# Minibinder design against Lactobacillus Csn2

The target was the type II-A CRISPR-associated protein Csn2 from Lactobacillus.

Target sequence: MILSYLTHKKWTLPDSGVTVITLQSPIAYRDLVQGFKGENSLLLCSDGDFNSLEITKTFDFVGDPLLSEDISKRYLTFVVNNYVKTIDEENRNKVFKAYYNLETVLHDSLLLEDLPIDIDFSEDLKKLLKLLEIHFDRSVLTNPYAIIETVLKIHQNYDLGIIPVFCNVAHYFDEQEWQEVANLAMEVNSSMIFLEFTNPQNLKISKNITCYYIDQDLVDWY

Starting binder: QRRRFRRRRMSAEELEEILREVLEYYEAFESSPGGRDSPKYRRKRDQLKDNLEFAEKLLEKARQ

All structures and outcomes here were computed, not measured.

## The binder's loop and second helix

Step 1 put alanine in place of Arg9, serine in place of Asn51 and leucine in place of Lys57, which was predicted to improve binding. In the loop, Ala9 lost packing on target Asn51. On helix 2, Ser51 let go of target Ser4 and Leu6 but still hydrogen-bonded to the target's Thr7 backbone. Leu57 kept the contact with target Phe50, whose ring may prefer a nonpolar neighbour. This variant became the reference, the design on which further mutations were made.

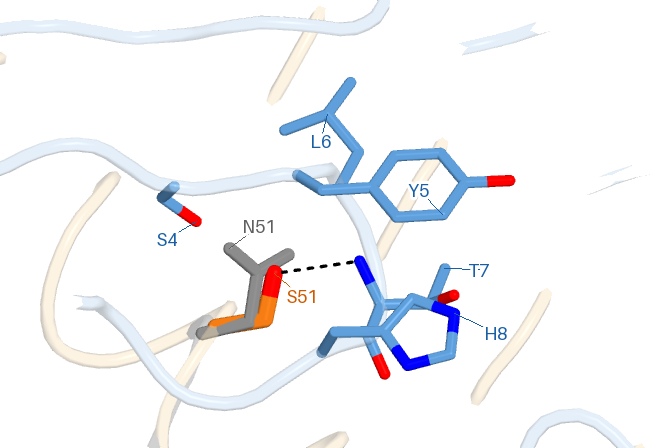
Serine (orange) in place of Asn51 (gray), with target residues Ser4 to His8 (blue). Here and below, any dashes link polar atoms that lie close in one sampled model; a bond that most other predictions lack is treated as absent in the text.

With glycine in place of Arg8 and isoleucine in place of Leu48, modelled affinity in step 2 rose above the reference, and both were kept. Gly8 lost a backbone hydrogen bond to target Glu54, and Ile48 drew back from target Thr7. These thinner contacts did not explain the gain.

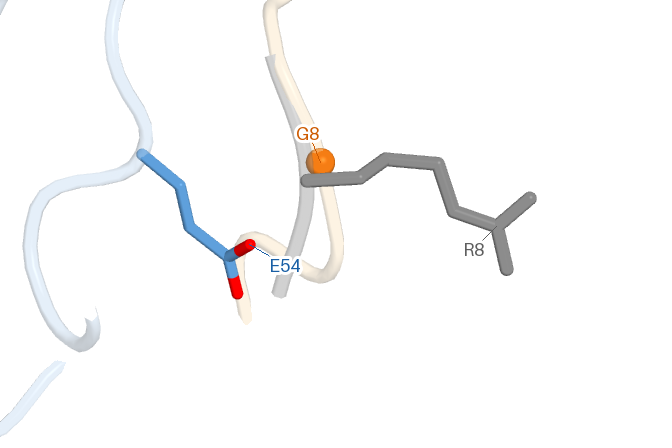
Glycine in place of Arg8, beside target Glu54.

Step 3 brought tyrosine in place of Arg3, isoleucine in place of Arg4, phenylalanine in place of Arg6 and proline in place of Met10. The set helped predicted binding and was carried forward. Where Arg3 had only grazed the target, Tyr3 rested on target Leu6 and Leu42; position 4 stayed peripheral. Phe6 traded a hydrogen bond to target Leu43 for packing and a backbone hydrogen bond at Ser41, while position 10 moved from target Leu44 to Ser52. A less charged loop plausibly suited this partly nonpolar surface.

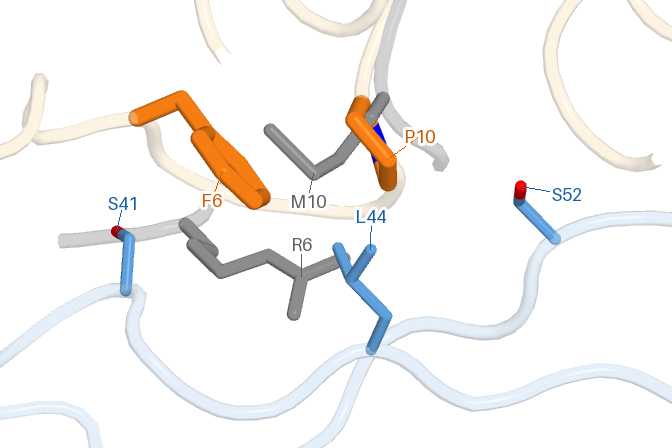
Phenylalanine in place of Arg6 and proline in place of Met10, near target Ser41, Leu44 and Ser52, with the old binder overlaid on the new pose.

## Around the target's Leu6, Leu44 and Phe50

Step 4, with aspartate in place of Tyr3, methionine in place of Tyr25 and arginine in place of both Lys40 and Lys61, came out behind the reference in the prediction. Met25 and the arginines retained their main partners, including salt bridges from position 40 to target Asp215 and Asp217. Asp3 left target Leu6 and Leu42, a likely cost, since a carboxylate covers leucines poorly.

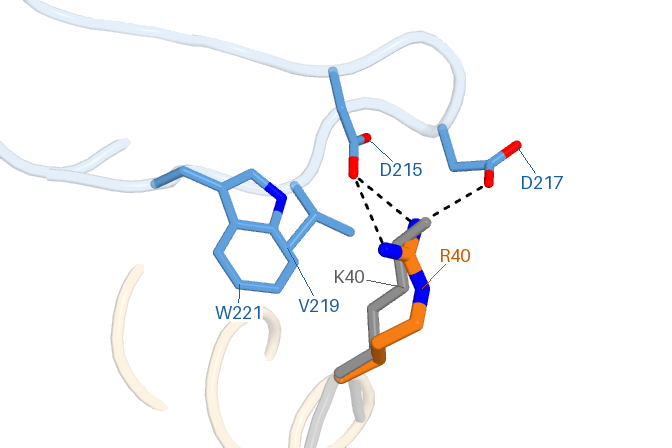
Arginine in place of Lys40, near target Asp215, Asp217 and Trp221.

Step 5 tried serine in place of Phe6, glutamate in place of Asp50 and tyrosine in place of both Phe54 and Leu58. The prediction was reduced binding. Ser6 lost target Ser41, and Glu50 lost the salt bridge to target Lys10. Tyr54 withdrew from target Ile2, Ser4, Leu44 and Ser46, while Tyr58 gained a hydrogen bond to target Ser4, suggesting that the larger side chains rearranged a snug patch.

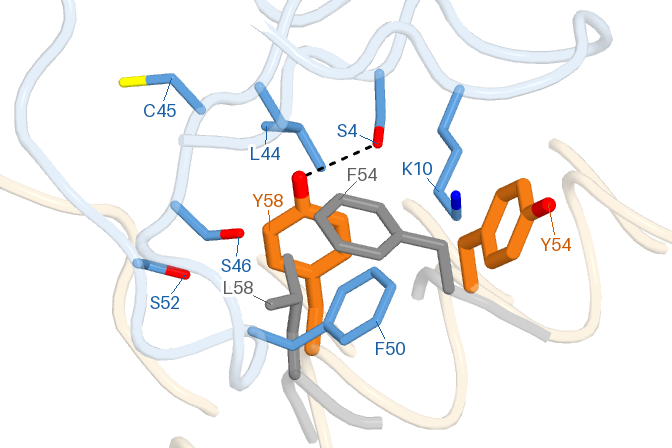
Tyrosine in place of Phe54 and Leu58, near target Ser4, Lys10, Leu44 and Phe50.

In step 6, alanine in place of Val22 and phenylalanine in place of Ala55 weakened computed binding. On helix 1, Ala22 no longer reached target Leu6. Phe55 gained packing on target Leu6 and Leu44, but binder Phe54 lost the latter, perhaps through crowding.

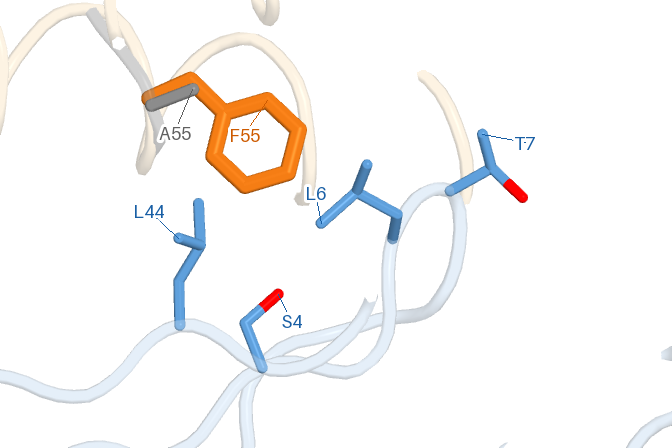
Phenylalanine in place of Ala55, near target Leu6 and Leu44.

With lysine in place of Leu15, histidine in place of Gln47, phenylalanine in place of Ser51 and tyrosine in place of Leu57, expected affinity in step 7 sank far below the reference. The binder could not be placed reliably, so its new contacts were unknown. Gln47 and Ser51 had both hydrogen-bonded to the target's Thr7 backbone, where rings may not have fitted.

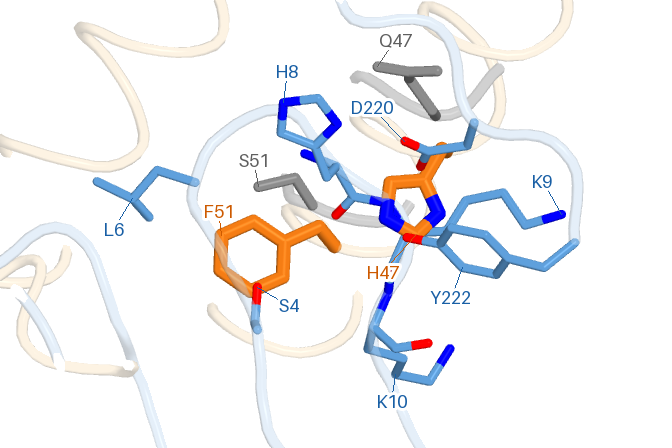
Histidine in place of Gln47 and phenylalanine in place of Ser51, overlaid on the earlier pose near target Leu6, His8 and Asp220.

Step 8 introduced glutamate in place of Phe5, serine in place of Pro10, glutamine in place of Ile18 and asparagine in place of Lys61. This hurt predicted binding, and the pose shifted. Ser10, Gln18 and Asn61 all gained hydrogen bonds, but Glu5 lost the ring's contacts with target Glu39 and Asn40, possibly through charge repulsion. Binder Phe6 also came off target Ser41.

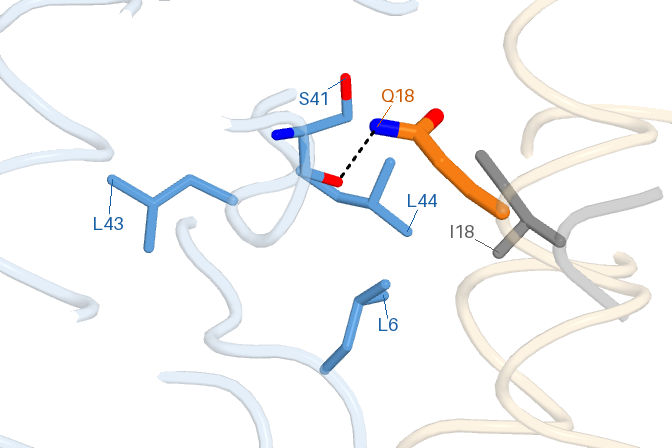
Glutamine in place of Ile18, near target Leu6, Ser41 and Leu44.

## The target's Thr7 and Ser41 loops and their surroundings

Step 9, with threonine in place of Ile4 and arginine in place of Tyr25, was predicted to trail the reference. Position 4 remained marginal, and Arg25 still lay against target Thr7. The cost may have been indirect: binder Phe5 lost target Asn40, binder Phe6 its hydrogen bond to target Ser41, and binder Lys44 its packing on target Val219.

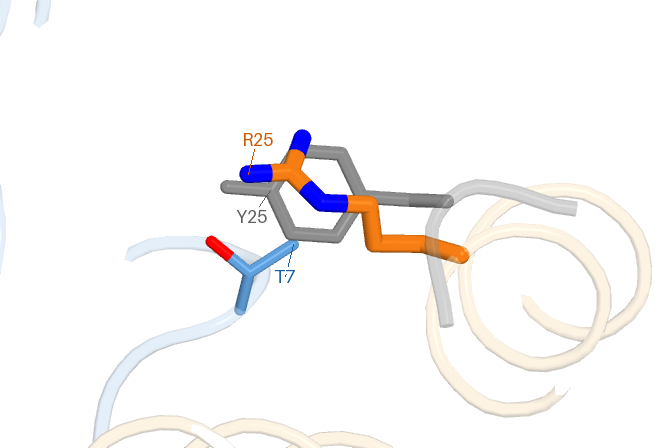
Arginine in place of Tyr25, beside target Thr7.

Step 10 tried tyrosine in place of both Phe6 and Gln47, and the predicted call was reduced binding. Both tyrosines kept the old packing but lost the hydrogen bonds: to target Ser41 from position 6, and to target Thr7, His8, Leu218 and Asp220 from position 47. A rigid phenol probably could not match the donor and acceptor geometry of glutamine's amide.

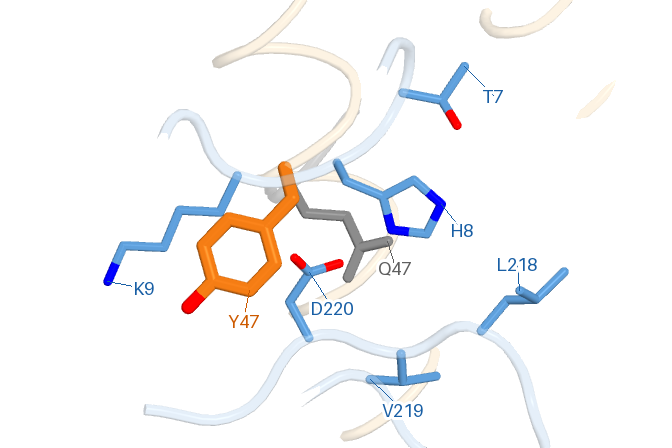
Tyrosine in place of Gln47, near target Thr7, His8, Leu218 and Asp220.

In step 11, serine in place of Phe5 and Phe6, with histidine in place of Leu58 and Lys61, weakened modelled binding. Neither serine held the target's Glu39 to Ser41 stretch. His58 left target Phe50 and hydrogen-bonded to target Ser52, while His61 bonded to the target's Asp49 backbone. These polar gains apparently did not repay the lost packing.

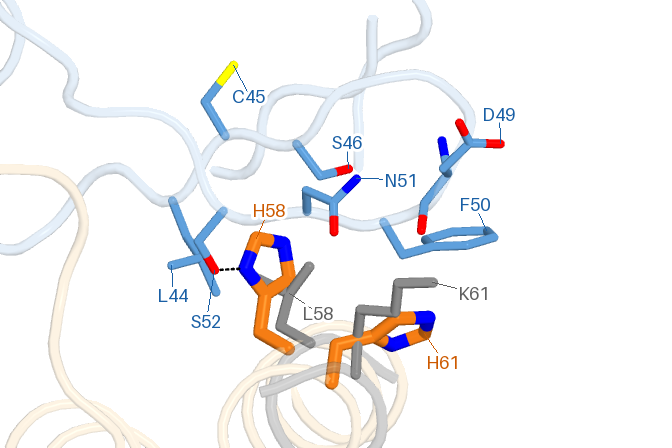
Histidine in place of Leu58 and Lys61, near target Asp49, Phe50 and Ser52.

With glutamine in place of Phe5 and aspartate in place of Leu58, predicted affinity in step 12 fell far below the reference. No trustworthy binding arrangement emerged. Phe5 had covered target Glu39 and Asn40, and Leu58 had lain against target Leu44 and Phe50, where burying a charge would probably be costly.

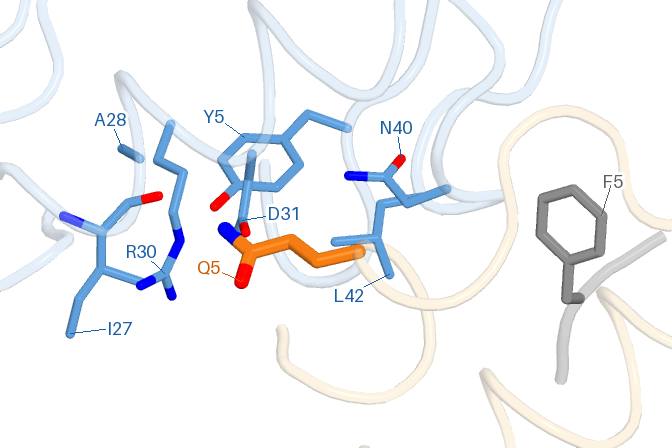
Glutamine in place of Phe5, overlaid on the earlier pose near target Asn40 and Leu42.

## Where the target's two ends meet

Step 13 combined serine in place of Phe5, aspartate in place of Gly8, methionine in place of Val22 and arginine in place of Gln47. It hurt predicted binding badly. Met22 stayed on target Leu6 and Asp8 gained a salt bridge to target Lys57, but the binder's loop released target Glu39 to Ser41. Arg47 still hydrogen-bonded to target Thr7 and His8 but not Leu218 or Asp220, which probably loosened the bridge between the target's terminal segments.

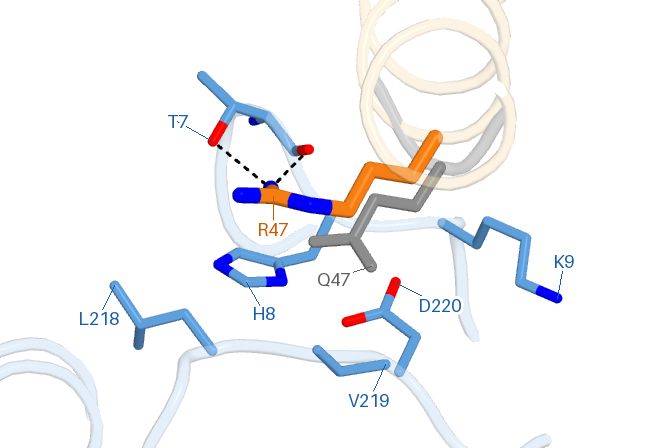
Arginine in place of Gln47, near target Thr7, His8, Leu218 and Asp220.

Step 14, with histidine in place of both Tyr25 and Arg43, phenylalanine in place of Lys40 and methionine in place of Ile48, was computed to fall behind the reference. Met48 gained packing on target Thr7 as His25 receded from it. Phe40 gave up the salt bridges to target Asp215 and Asp217, and His43 lost target Asp220 and Trp221. This acidic stretch appeared to prefer long, positive side chains.

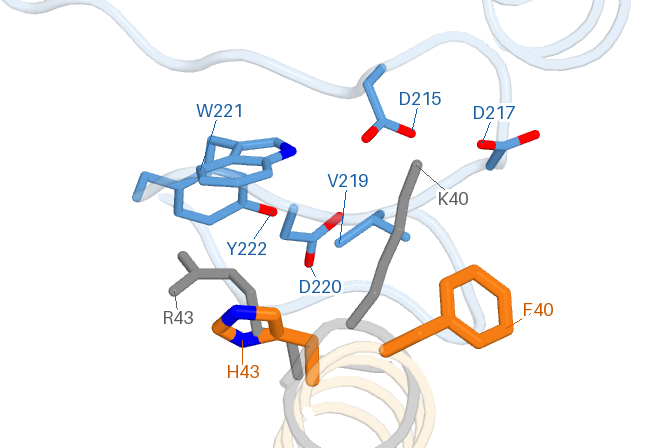
Phenylalanine in place of Lys40 and histidine in place of Arg43, near target Asp215, Asp217, Val219 and Trp221.

Step 15 tried tyrosine in place of both Phe6 and Lys61, arginine in place of Gln47 and alanine in place of Leu58. The prediction was sharply reduced binding, with a pose too uncertain to interpret. Disturbing Gln47's hydrogen bonds while shrinking the side chain against target Leu44 and Phe50 may have weakened two anchors together.

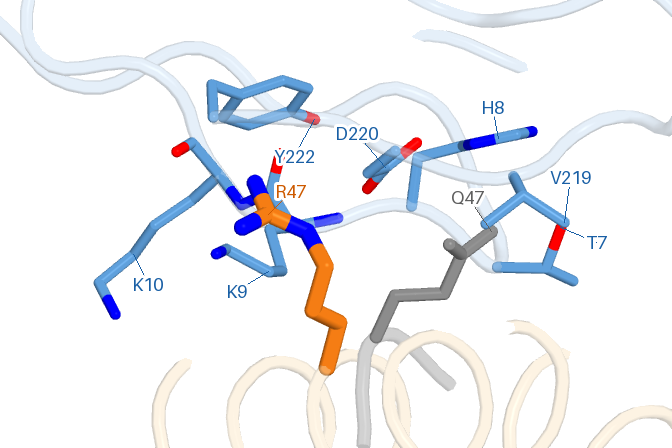
Arginine in place of Gln47, overlaid on the earlier pose near target Thr7, His8 and Asp220.

## The whole interface

The best design was the step 3 variant, which carried all the mutations of steps 1 to 3. It had a confidently modelled interface and was predicted to bind far better than the start.

Final binder: QRYIFFRGAPSAEELEEILREVLEYYEAFESSPGGRDSPKYRRKRDQIKDSLEFAELLLEKARQ

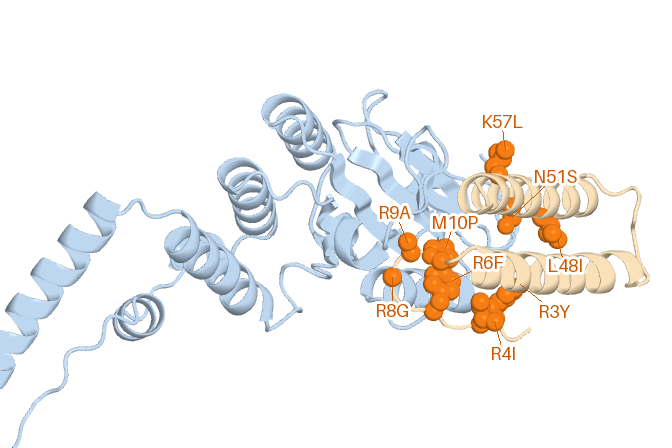
The final complex, with the target pale blue, the binder pale orange and side chains that differ from the start as orange spheres.

No mutation was tested alone, so preferences at single positions remained inferences. On helix 2, the predictions favored Phe54, Leu57 and Leu58 as a nonpolar face over the target's Leu44 and Phe50 patch. They favored glutamine at 47 to link the target's two ends, a small serine at 51 beside target Thr7, aspartate at 50 for target Lys10, and positive Lys40 and Arg43 along the target's acidic tail.

Elsewhere they favored nonpolar Ile18 and Val22 against target Leu6, Tyr25 against target Thr7, and an aromatic loop over an arginine-rich one, with Tyr3 on target Leu6 and Leu42, and Phe5 and Phe6 along target Glu39 to Ser41.

The predictions disfavored variants that put small or polar residues in place of those loop rings, added bulk at 51 or 55, or replaced Gln47 or Leu58, even when new hydrogen bonds or a salt bridge appeared.